# Annotated Walk-Through: A Nanobody Against an Enterococcus DUF5839 Protein

## The target, its site and the starting point

The target is a DUF5839 family protein from Enterococcus, and the sequence shown may be only one domain of it.

Target sequence: NLTNHKIQKNELLNKLYPENAIKAHFGDANHMYSWFIPKRFRGKINAGDQVKVLNRNSTDVVMITDIYVEDEDIIKYMKPVIKLVNKNKGTRGAS

The site combines three kinds of surface. Lys23, Tyr33, Ser34 and Tyr68 lie on strands, and Asp73, Ile74 and Tyr77 on helices. Met32, Val69, Glu70, Asp71 and Met78 lie in loops. A binder therefore meets a greasy patch around Ile74, an acidic stretch from Glu70 to Asp73, and a lysine beside aromatic residues.

The binder is a nanobody, a single antibody domain that binds mainly through three loops, CDR1 to CDR3. Both chains are numbered sequentially from their first residue, not by an antibody scheme.

Starting nanobody: QVQLQESGGGLVQAGGSLRLSCAASGNTFRSYRSGWYRQAPGKEREFVAAIIDIDQTAYADSVKGRFTISRDNAKNTVYLQMNSLKPEDTAVYYCASGYGRYWGQGTQVTVSS

A model of the two together, with the target as the first chain:
Amino acid sequence: NLTNHKIQKNELLNKLYPENAIKAHFGDANHMYSWFIPKRFRGKINAGDQVKVLNRNSTDVVMITDIYVEDEDIIKYMKPVIKLVNKNKGTRGAS
Amino acid sequence: QVQLQESGGGLVQAGGSLRLSCAASGNTFRSYRSGWYRQAPGKEREFVAAIIDIDQTAYADSVKGRFTISRDNAKNTVYLQMNSLKPEDTAVYYCASGYGRYWGQGTQVTVSS
């Protein structure tokens, strides 16, 4: 039934995609920042993707270098990934 | 191997202050994710404070407003300033980095009434 299907899907996502945080950068190779991955994006984000994140008082697009499992006590203080932007957009010879 | 070395623990009266230091070797500096945990006898190790990245810090509710975590990148050292100490803060304090892969040996903090 629909209830069992939703429960099985949530449990499977948590088992298959336990990573709940990203490390990403704004183009500064020496500084990496972290954001948490809301459940709606679990399994949909990979290293090399671009995502929109909450950054201080604004939103920004960042390039993901890693995804990882973070301590839940720390997650609650982290700002979220808020939107998926690009999953593998290559450069074309336009420039 | 990566090594973390804590210092600054000791015996202090309730209401007092201590500053713990955690010096790191190797590449744990690059993660910017460093933290402090503590363990009292017979209890589970618990989270105290962390630097998540250059802009974010986190604190356990039991220490908010009393403890401050900071970092000196030039010295590859993380600090925990502990103010208004209470007997329930008595524990061995551990520095952790590398997303929990690297731990120090701990430094004892004892707060007397």

In the starting model, binder Arg33 (CDR1) formed a salt bridge with target Glu70. Binder Ala50 and Ile52 (CDR2) covered target Ile74, and binder Tyr99 (CDR3) lay against target Lys23 and Tyr68. Structures and binding effects alike were computed, and no experiment has tested them.

Each step below was compared with the parent sequence, the best design up to that point.

## Step 1: Asp55Gly + Gln56Glu + Ala58Tyr

All three edits fell in CDR2. In the parent sequence, Asp55 and Gln56 had only marginal contact with the target, while Ala58 rested on target Tyr77. The combination was predicted to be deleterious, so the parent sequence stayed unchanged. The model did not place the new side chains reliably, so the contacts cannot explain the loss or divide it among the edits.

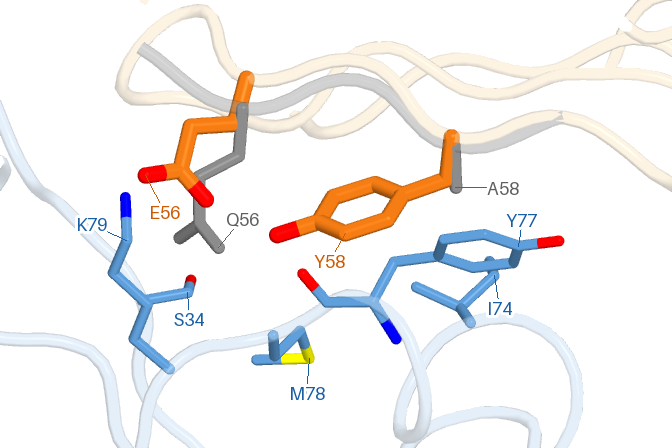
Gln56Glu and Ala58Tyr near target Ser34, Ile74, Tyr77, Met78 and Lys79, with old side chains gray, new ones orange and target residues blue. In every panel, a dashed line is a polar contact in that particular model; the discussion ignores those that don't recur across predictions.

## Step 2: Ile52Leu + Asp55Gly

Ile52, in CDR2, packed against target Ile74 and Met78; Asp55 again made only slight contact, with target Tyr33 and Arg56. This pair scored below the parent sequence and was not kept. Leucine is as greasy as isoleucine but differently branched, so shape may have mattered. Without a dependable pose, that remains a guess.

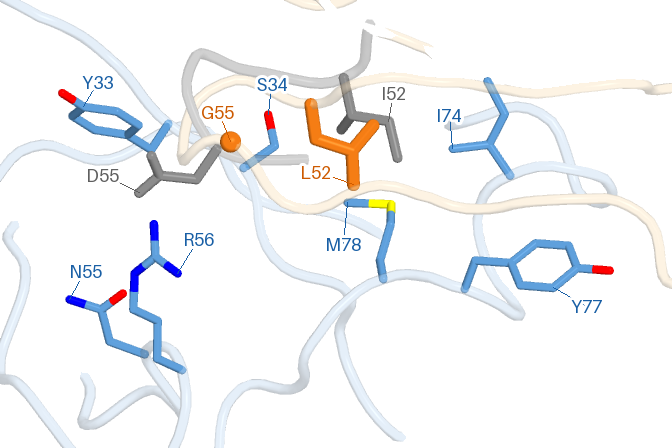
Ile52Leu and Asp55Gly near target Tyr33, Ser34, Asn55, Arg56, Ile74, Tyr77 and Met78.

## Step 3: Ala50Leu + Asp53Asn

Both residues belong to CDR2: Ala50 sat on target Ile74, and Asp53 on target Tyr33. The pair was predicted to be roughly neutral, and the parent sequence was retained. Leu50 still covered Ile74, while the Asn53 side chain added a hydrogen bond to the backbone of target Ser34. The pose also shifted: binder Arg30 and Tyr32 gained backbone hydrogen bonds to target Met32, but binder Tyr37 lost its bond to target Asp71. Gains and losses may have roughly cancelled.

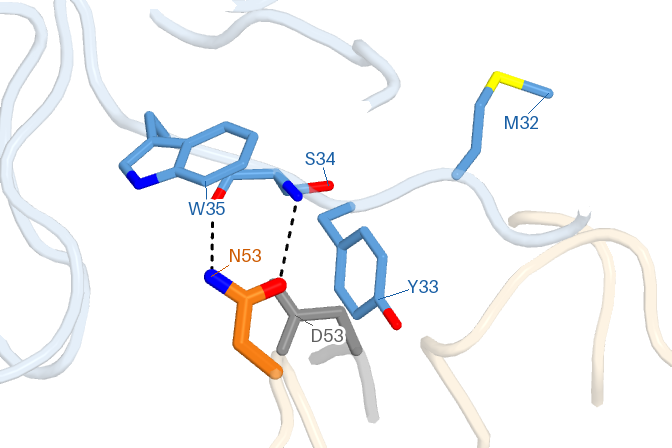
Asp53Asn near target Met32, Tyr33, Ser34 and Trp35.

## Step 4: Asp53Leu + Ile54Val

These neighbors in CDR2 both packed on target Tyr33. Replacing them together was predicted to impair binding, and neither edit was carried forward. No reliable placement emerged for Leu53 or Val54. Leucine cannot carry aspartate's charge or form its polar contacts, which may have hurt, but the model does not show how.

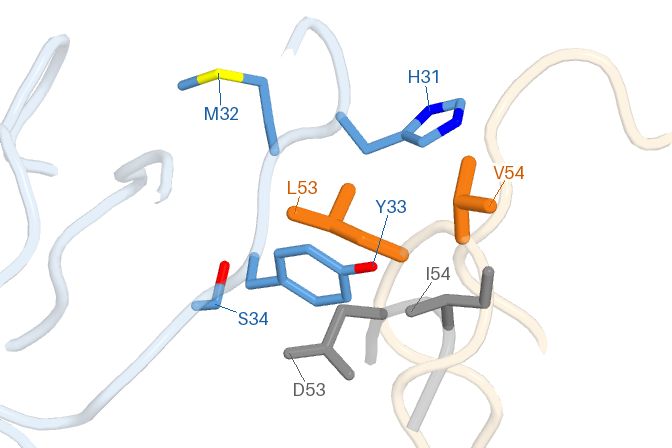
Asp53Leu and Ile54Val near target His31, Met32, Tyr33 and Ser34.

## Step 5: Asp53Trp + Ile54Asn

The same two CDR2 positions changed again, this time to a large aromatic and a small polar residue. The old side chains' contacts were still those with target Tyr33. By the score, the result was inferior to the parent sequence, which stood. The new residues had no trustworthy pose, so the contacts leave the result unexplained.

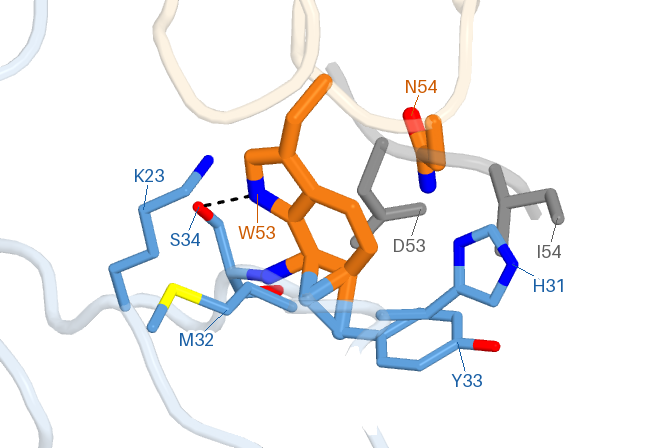
Asp53Trp and Ile54Asn near target Lys23, His31, Met32, Tyr33 and Ser34.

## Step 6: Arg33Ser + Gly100Lys

Arg33, in CDR1, held the salt bridge with target Glu70. Gly100, in CDR3, had no steady contact. Together the edits were predicted to be beneficial, and both entered the parent sequence. Ser33 replaced the salt bridge with a hydrogen bond to Glu70, while Lys100 had no steady partner yet. Elsewhere, binder Ser31 gained a backbone hydrogen bond to target Lys23, and binder Tyr32 reached target Lys23 and Asp66. These added contacts may account for the gain, though the two edits cannot be separated.

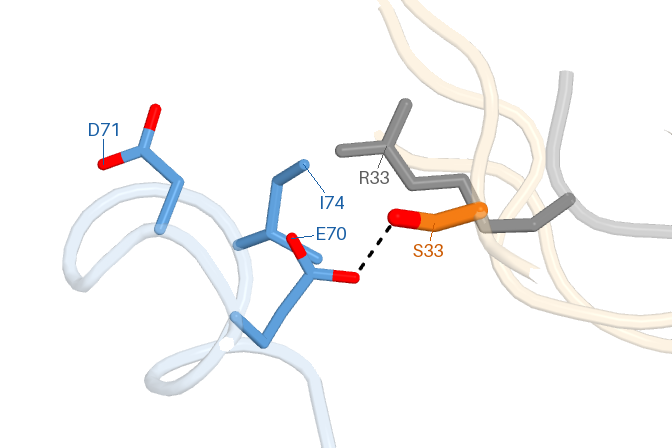
Arg33Ser near target Glu70, Asp71 and Ile74.

## Step 7: Thr28Ile + Ala58Tyr + Tyr99Leu

This step touched all three loops. Thr28 (CDR1) had no steady contact, Ala58 (CDR2) lay on target Tyr77, and Tyr99 (CDR3) on target Tyr68. The trio scored above the parent sequence and was adopted whole. Tyr58 now spanned target Ile74, Tyr77 and Met78, and Leu99 moved onto Val69, Glu70 and Asp71; Ile28 still touched nothing steadily. The pose shifted, costing the contacts gained by Ser31 and Tyr32 in the previous step. A larger aromatic at 58 plausibly helped by covering more greasy surface, but the credit is shared.

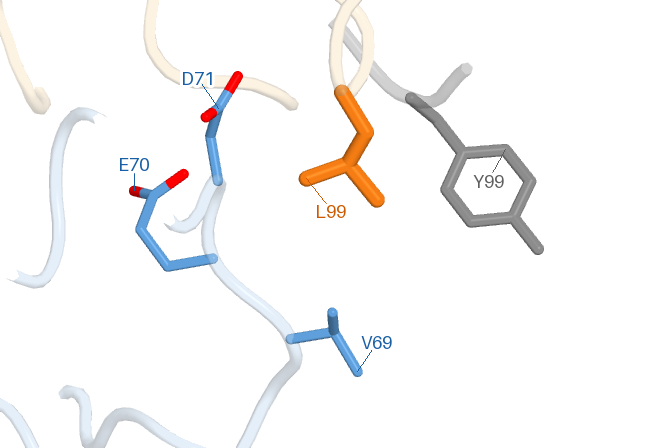
Tyr99Leu near target Val69, Glu70 and Asp71.

## Step 8: Ser33Ala + Ile52Trp + Tyr58His

Ser33 hydrogen-bonded to target Glu70, Ile52 packed on target Ser34, Ile74 and Met78, and Tyr58 covered Ile74, Tyr77 and Met78. Changing all three was predicted to be strongly deleterious, so the parent sequence held. Ala33 touched Ile74 instead of bonding to Glu70, and His58 kept only Tyr77. Trp52 still packed well, on Ile74, Tyr77 and Met78. The lost polar bond and the smaller ring at 58 are plausible causes.

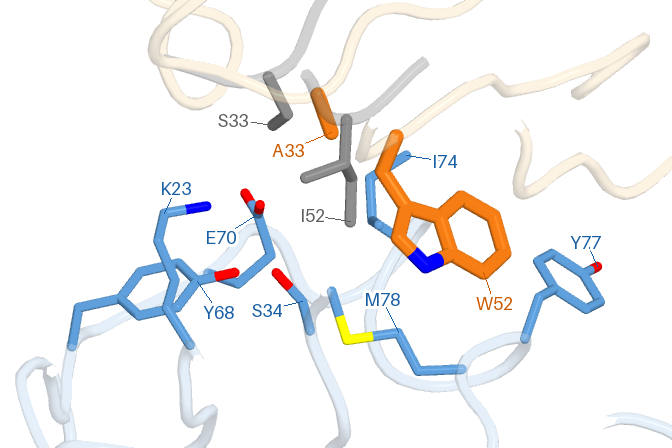
Ser33Ala and Ile52Trp near target Lys23, Ser34, Tyr68, Glu70, Ile74, Tyr77 and Met78.

## Step 9: Ser33Val + Leu99Thr + Lys100Asn

Besides Ser33 with its Glu70 bond, this step altered two CDR3 residues: Leu99, resting on target Val69, Glu70 and Asp71, and Lys100, which by now formed salt bridges with target Asp71 and Asp73. Predicted binding fell sharply, and none of the edits was kept. The new pose was unreliable. Still, asparagine has no positive charge to offer the two aspartates, one likely part of the loss.

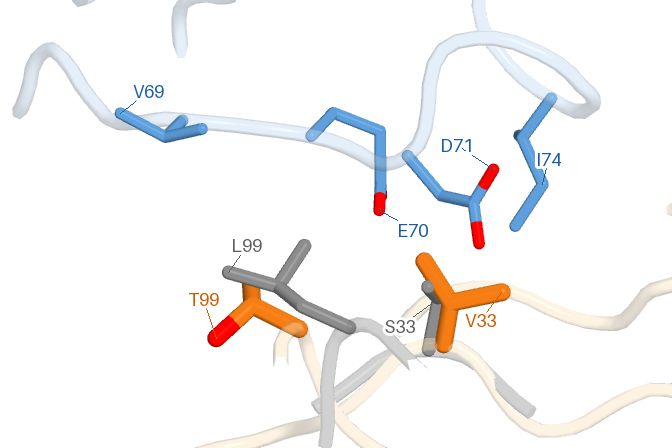
Ser33Val and Leu99Thr near target Val69, Glu70, Asp71 and Ile74.

## Step 10: Ser33Lys + Gln56His + Leu99Tyr

Ser33 and Leu99 had the contacts just described. Gln56, in CDR2, packed on target Tyr33 and Ser34, and its side chain hydrogen-bonded to the backbone of Ser34. This combination scored far below the parent sequence and was dropped. A lysine near Glu70 might look attractive on charge alone, yet the model offered no confident placement, and the cause stays open.

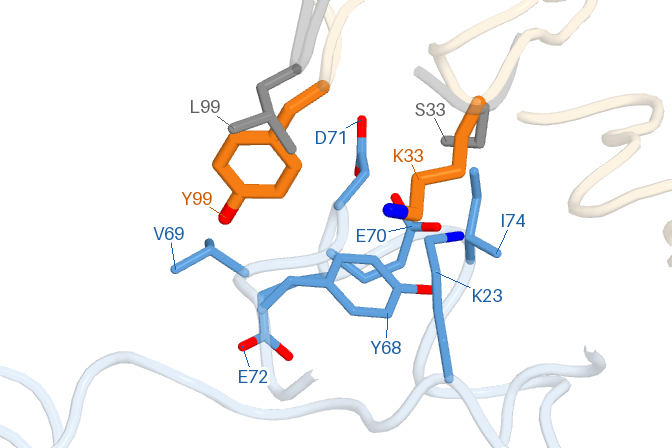
Ser33Lys and Leu99Tyr near target Lys23, Tyr68, Val69, Glu70, Asp71, Glu72 and Ile74.

## Step 11: Ser33Arg + Lys100Gly

This pair restored the starting residues at both positions, giving up Ser33's bond to target Glu70 and Lys100's salt bridges with Asp71 and Asp73. It was predicted to be much worse than the parent sequence, which remained in place. No dependable pose was available for the reverted residues. Glycine has no side chain with which to replace lysine's charge, a probable contributor.

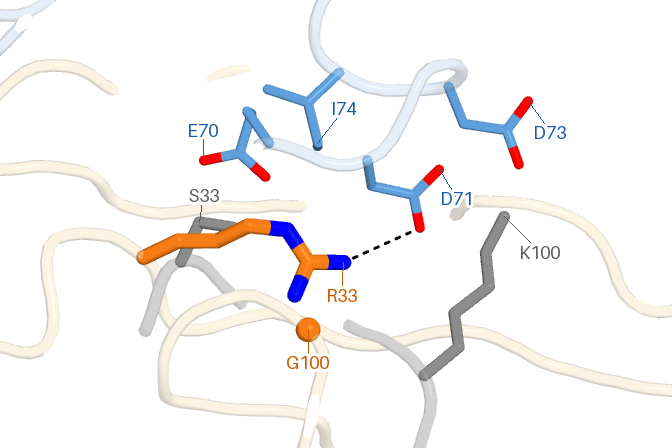
Ser33Arg and Lys100Gly near target Glu70, Asp71, Asp73 and Ile74.

## Step 12: Asp55Met + Tyr58Phe

By this point Asp55 packed on target His31 and hydrogen-bonded to it, while Tyr58 covered target Ile74, Tyr77 and Met78. The double edit came out about level with the parent sequence, so no change was made. Met55 kept the packing but not the hydrogen bond, and Phe58 kept all three of tyrosine's contacts. The aromatic ring at 58 thus seems to matter more than its hydroxyl.

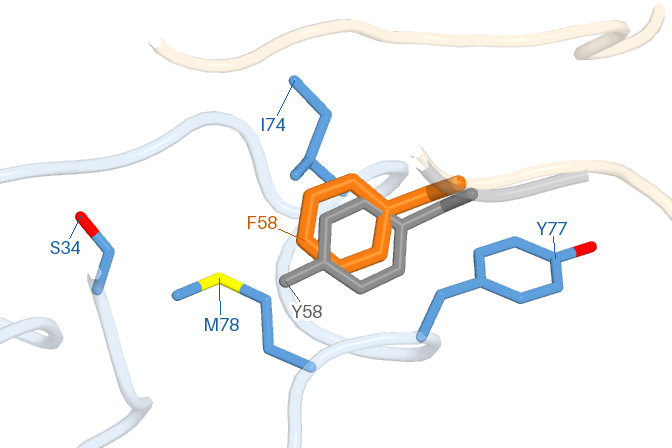
Tyr58Phe near target Ser34, Ile74, Tyr77 and Met78.

## Step 13: Ser33Ile + Gln56His

Here again were Ser33, bonded to target Glu70, and Gln56, bonded to the backbone of target Ser34. Their joint replacement was predicted to impair binding severely, and the parent sequence was kept. The model could not settle the new side chains. Isoleucine cannot hydrogen-bond through its side chain, so losing the link to Glu70 is a reasonable suspect.

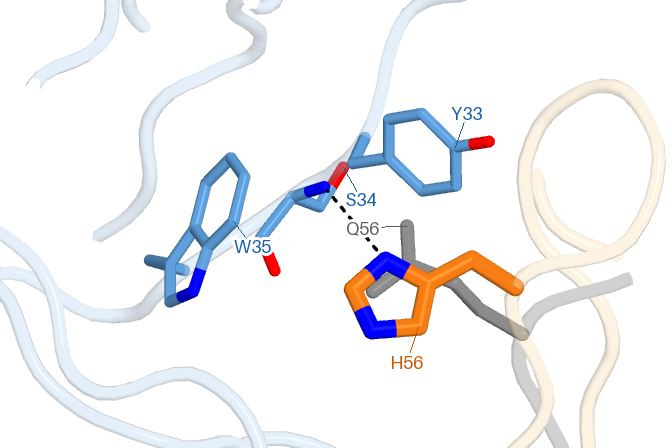
Gln56His near target Tyr33, Ser34 and Trp35.

## Step 14: Asp53Trp + Ile54Asn

This pair had been tried in step 5, but the surroundings had since changed. Asp53 now formed a salt bridge with target Lys23, and Ile54 had no steady contact. This time the pair was predicted to improve binding, and both edits joined the parent sequence. Trp53 packed on target Lys23, Met32 and Tyr33 and hydrogen-bonded to Ser34; the Asn54 side chain bonded to the backbone of Met32. Some contacts from Ile52 and Gln56 were lost. The broad aromatic surface of tryptophan probably outweighed them, in a setting that the earlier edits had altered.

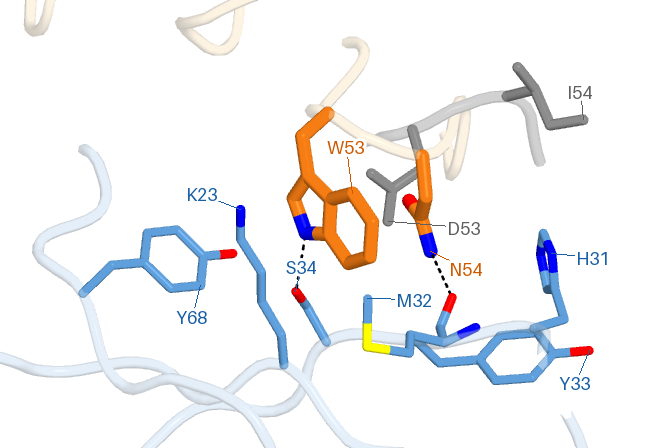
Asp53Trp and Ile54Asn near target Lys23, His31, Met32, Tyr33, Ser34 and Tyr68.

## Step 15: Ser33Lys + Gln56Ser + Leu99Val

Ser33 still bonded to target Glu70, Gln56 to the backbone of target Ser34, and Leu99 still packed on Val69, Glu70 and Asp71. The triple edit was far inferior by the score and was not carried forward. Lys33 packed on Asp71 and Ile74, but Ser56 and Val99 held no steady contact. Both are shorter than the residues they replaced, which may be why. New hydrogen bonds from binder Tyr37 and Trp53 did not compensate.

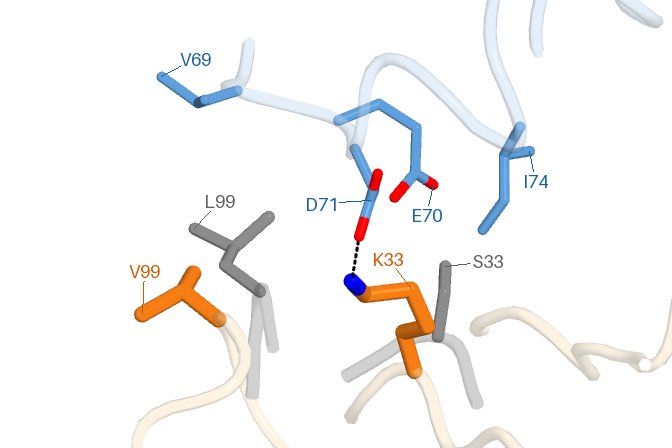
Ser33Lys and Leu99Val near target Val69, Glu70, Asp71 and Ile74.

## Step 16: Ile52Phe + Leu99Tyr + Lys100Tyr

Ile52 now packed on target Ile74 alone. Leu99 lay along Val69 to Asp71, and Lys100 bridged to Asp71 and Asp73. A large drop in binding was predicted, leaving the parent sequence as it was. The new poses could not be trusted, but Tyr100 lacks the positive charge that had paired with two aspartates.

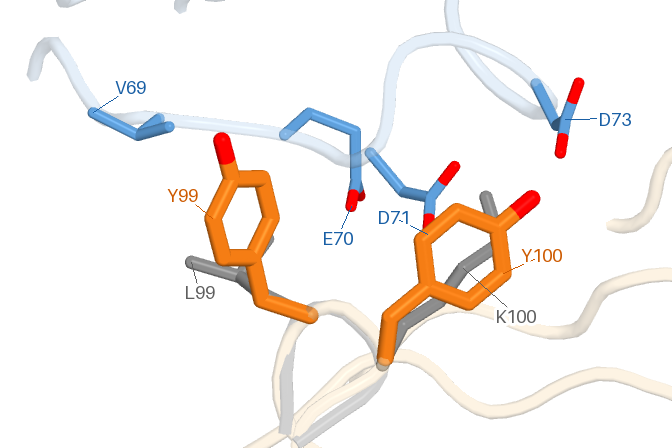
Leu99Tyr and Lys100Tyr near target Val69, Glu70, Asp71 and Asp73.

## Step 17: Ser33Phe + Tyr59Arg

Ser33 kept its hydrogen bond to target Glu70, whereas Tyr59, at the edge of CDR2, only grazed target Tyr77. The pair was predicted to be strongly deleterious, and the parent sequence stood. Phe33 packed on Asp71 and Ile74 without the Glu70 bond, and Arg59 made the same faint contact as before. Losing a polar partner for Glu70 is the likelier cause, though the edits were not tested apart.

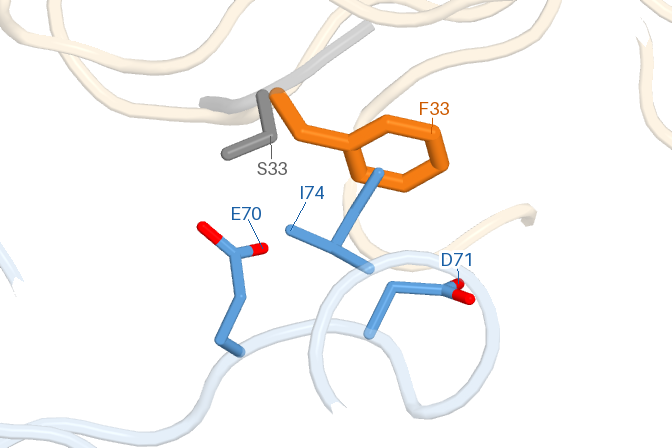
Ser33Phe near target Glu70, Asp71 and Ile74.

## The best design

The parent sequence after step 14 remained the best. It carries Thr28Ile, Arg33Ser, Asp53Trp, Ile54Asn, Ala58Tyr, Tyr99Leu and Gly100Lys, and was predicted to be far superior to the starting nanobody. Confidence in its modeled interface is moderate.

Final nanobody: QVQLQESGGGLVQAGGSLRLSCAASGNIFRSYSSGWYRQAPGKEREFVAAIIWNDQTYYADSVKGRFTISRDNAKNTVYLQMNSLKPEDTAVYYCASGLKRYWGQGTQVTVSS

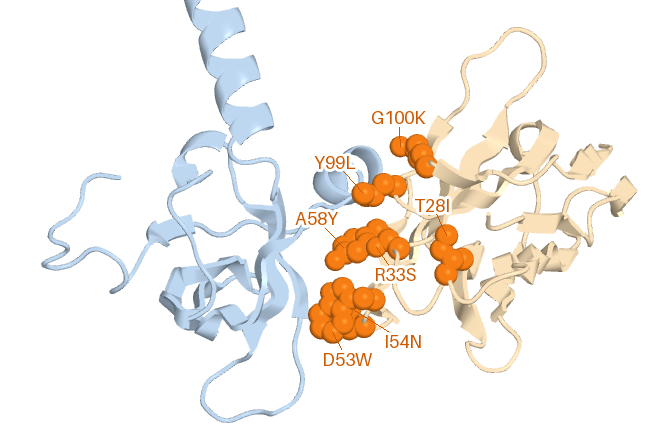
The whole final complex, with the target pale blue, the binder pale orange and the side chains that differ from the start shown as orange spheres.

## What this target wants from a binder

The predictions favor a small polar residue at binder position 33, facing target Glu70. Once serine was there, every set that replaced it, whether with a greasy, aromatic or positively charged residue, scored far lower. Other edits always came along, so the evidence is consistent rather than conclusive.

In CDR3, they favor leucine at 99, against Val69 to Asp71, and lysine at 100, paired with Asp71 and Asp73. Sets that removed lysine's charge all did badly, as did those that put threonine, valine or tyrosine at 99.

In CDR2, position 58 suits a flat aromatic over Ile74, Tyr77 and Met78; phenylalanine looked about as good as tyrosine, while histidine appeared only in a losing set. Isoleucine at 52 and glutamine at 56 are best left alone, since every set that changed either one lost ground. Position 50 tolerated leucine in a neutral pair.

Tryptophan at 53 with asparagine at 54 suits the surface around Lys23, Met32 and Tyr33, but only in the later background. That is the broadest lesson: an edit's predicted value depends on its neighbors, so a pair that fails once may deserve another trial after the interface has changed.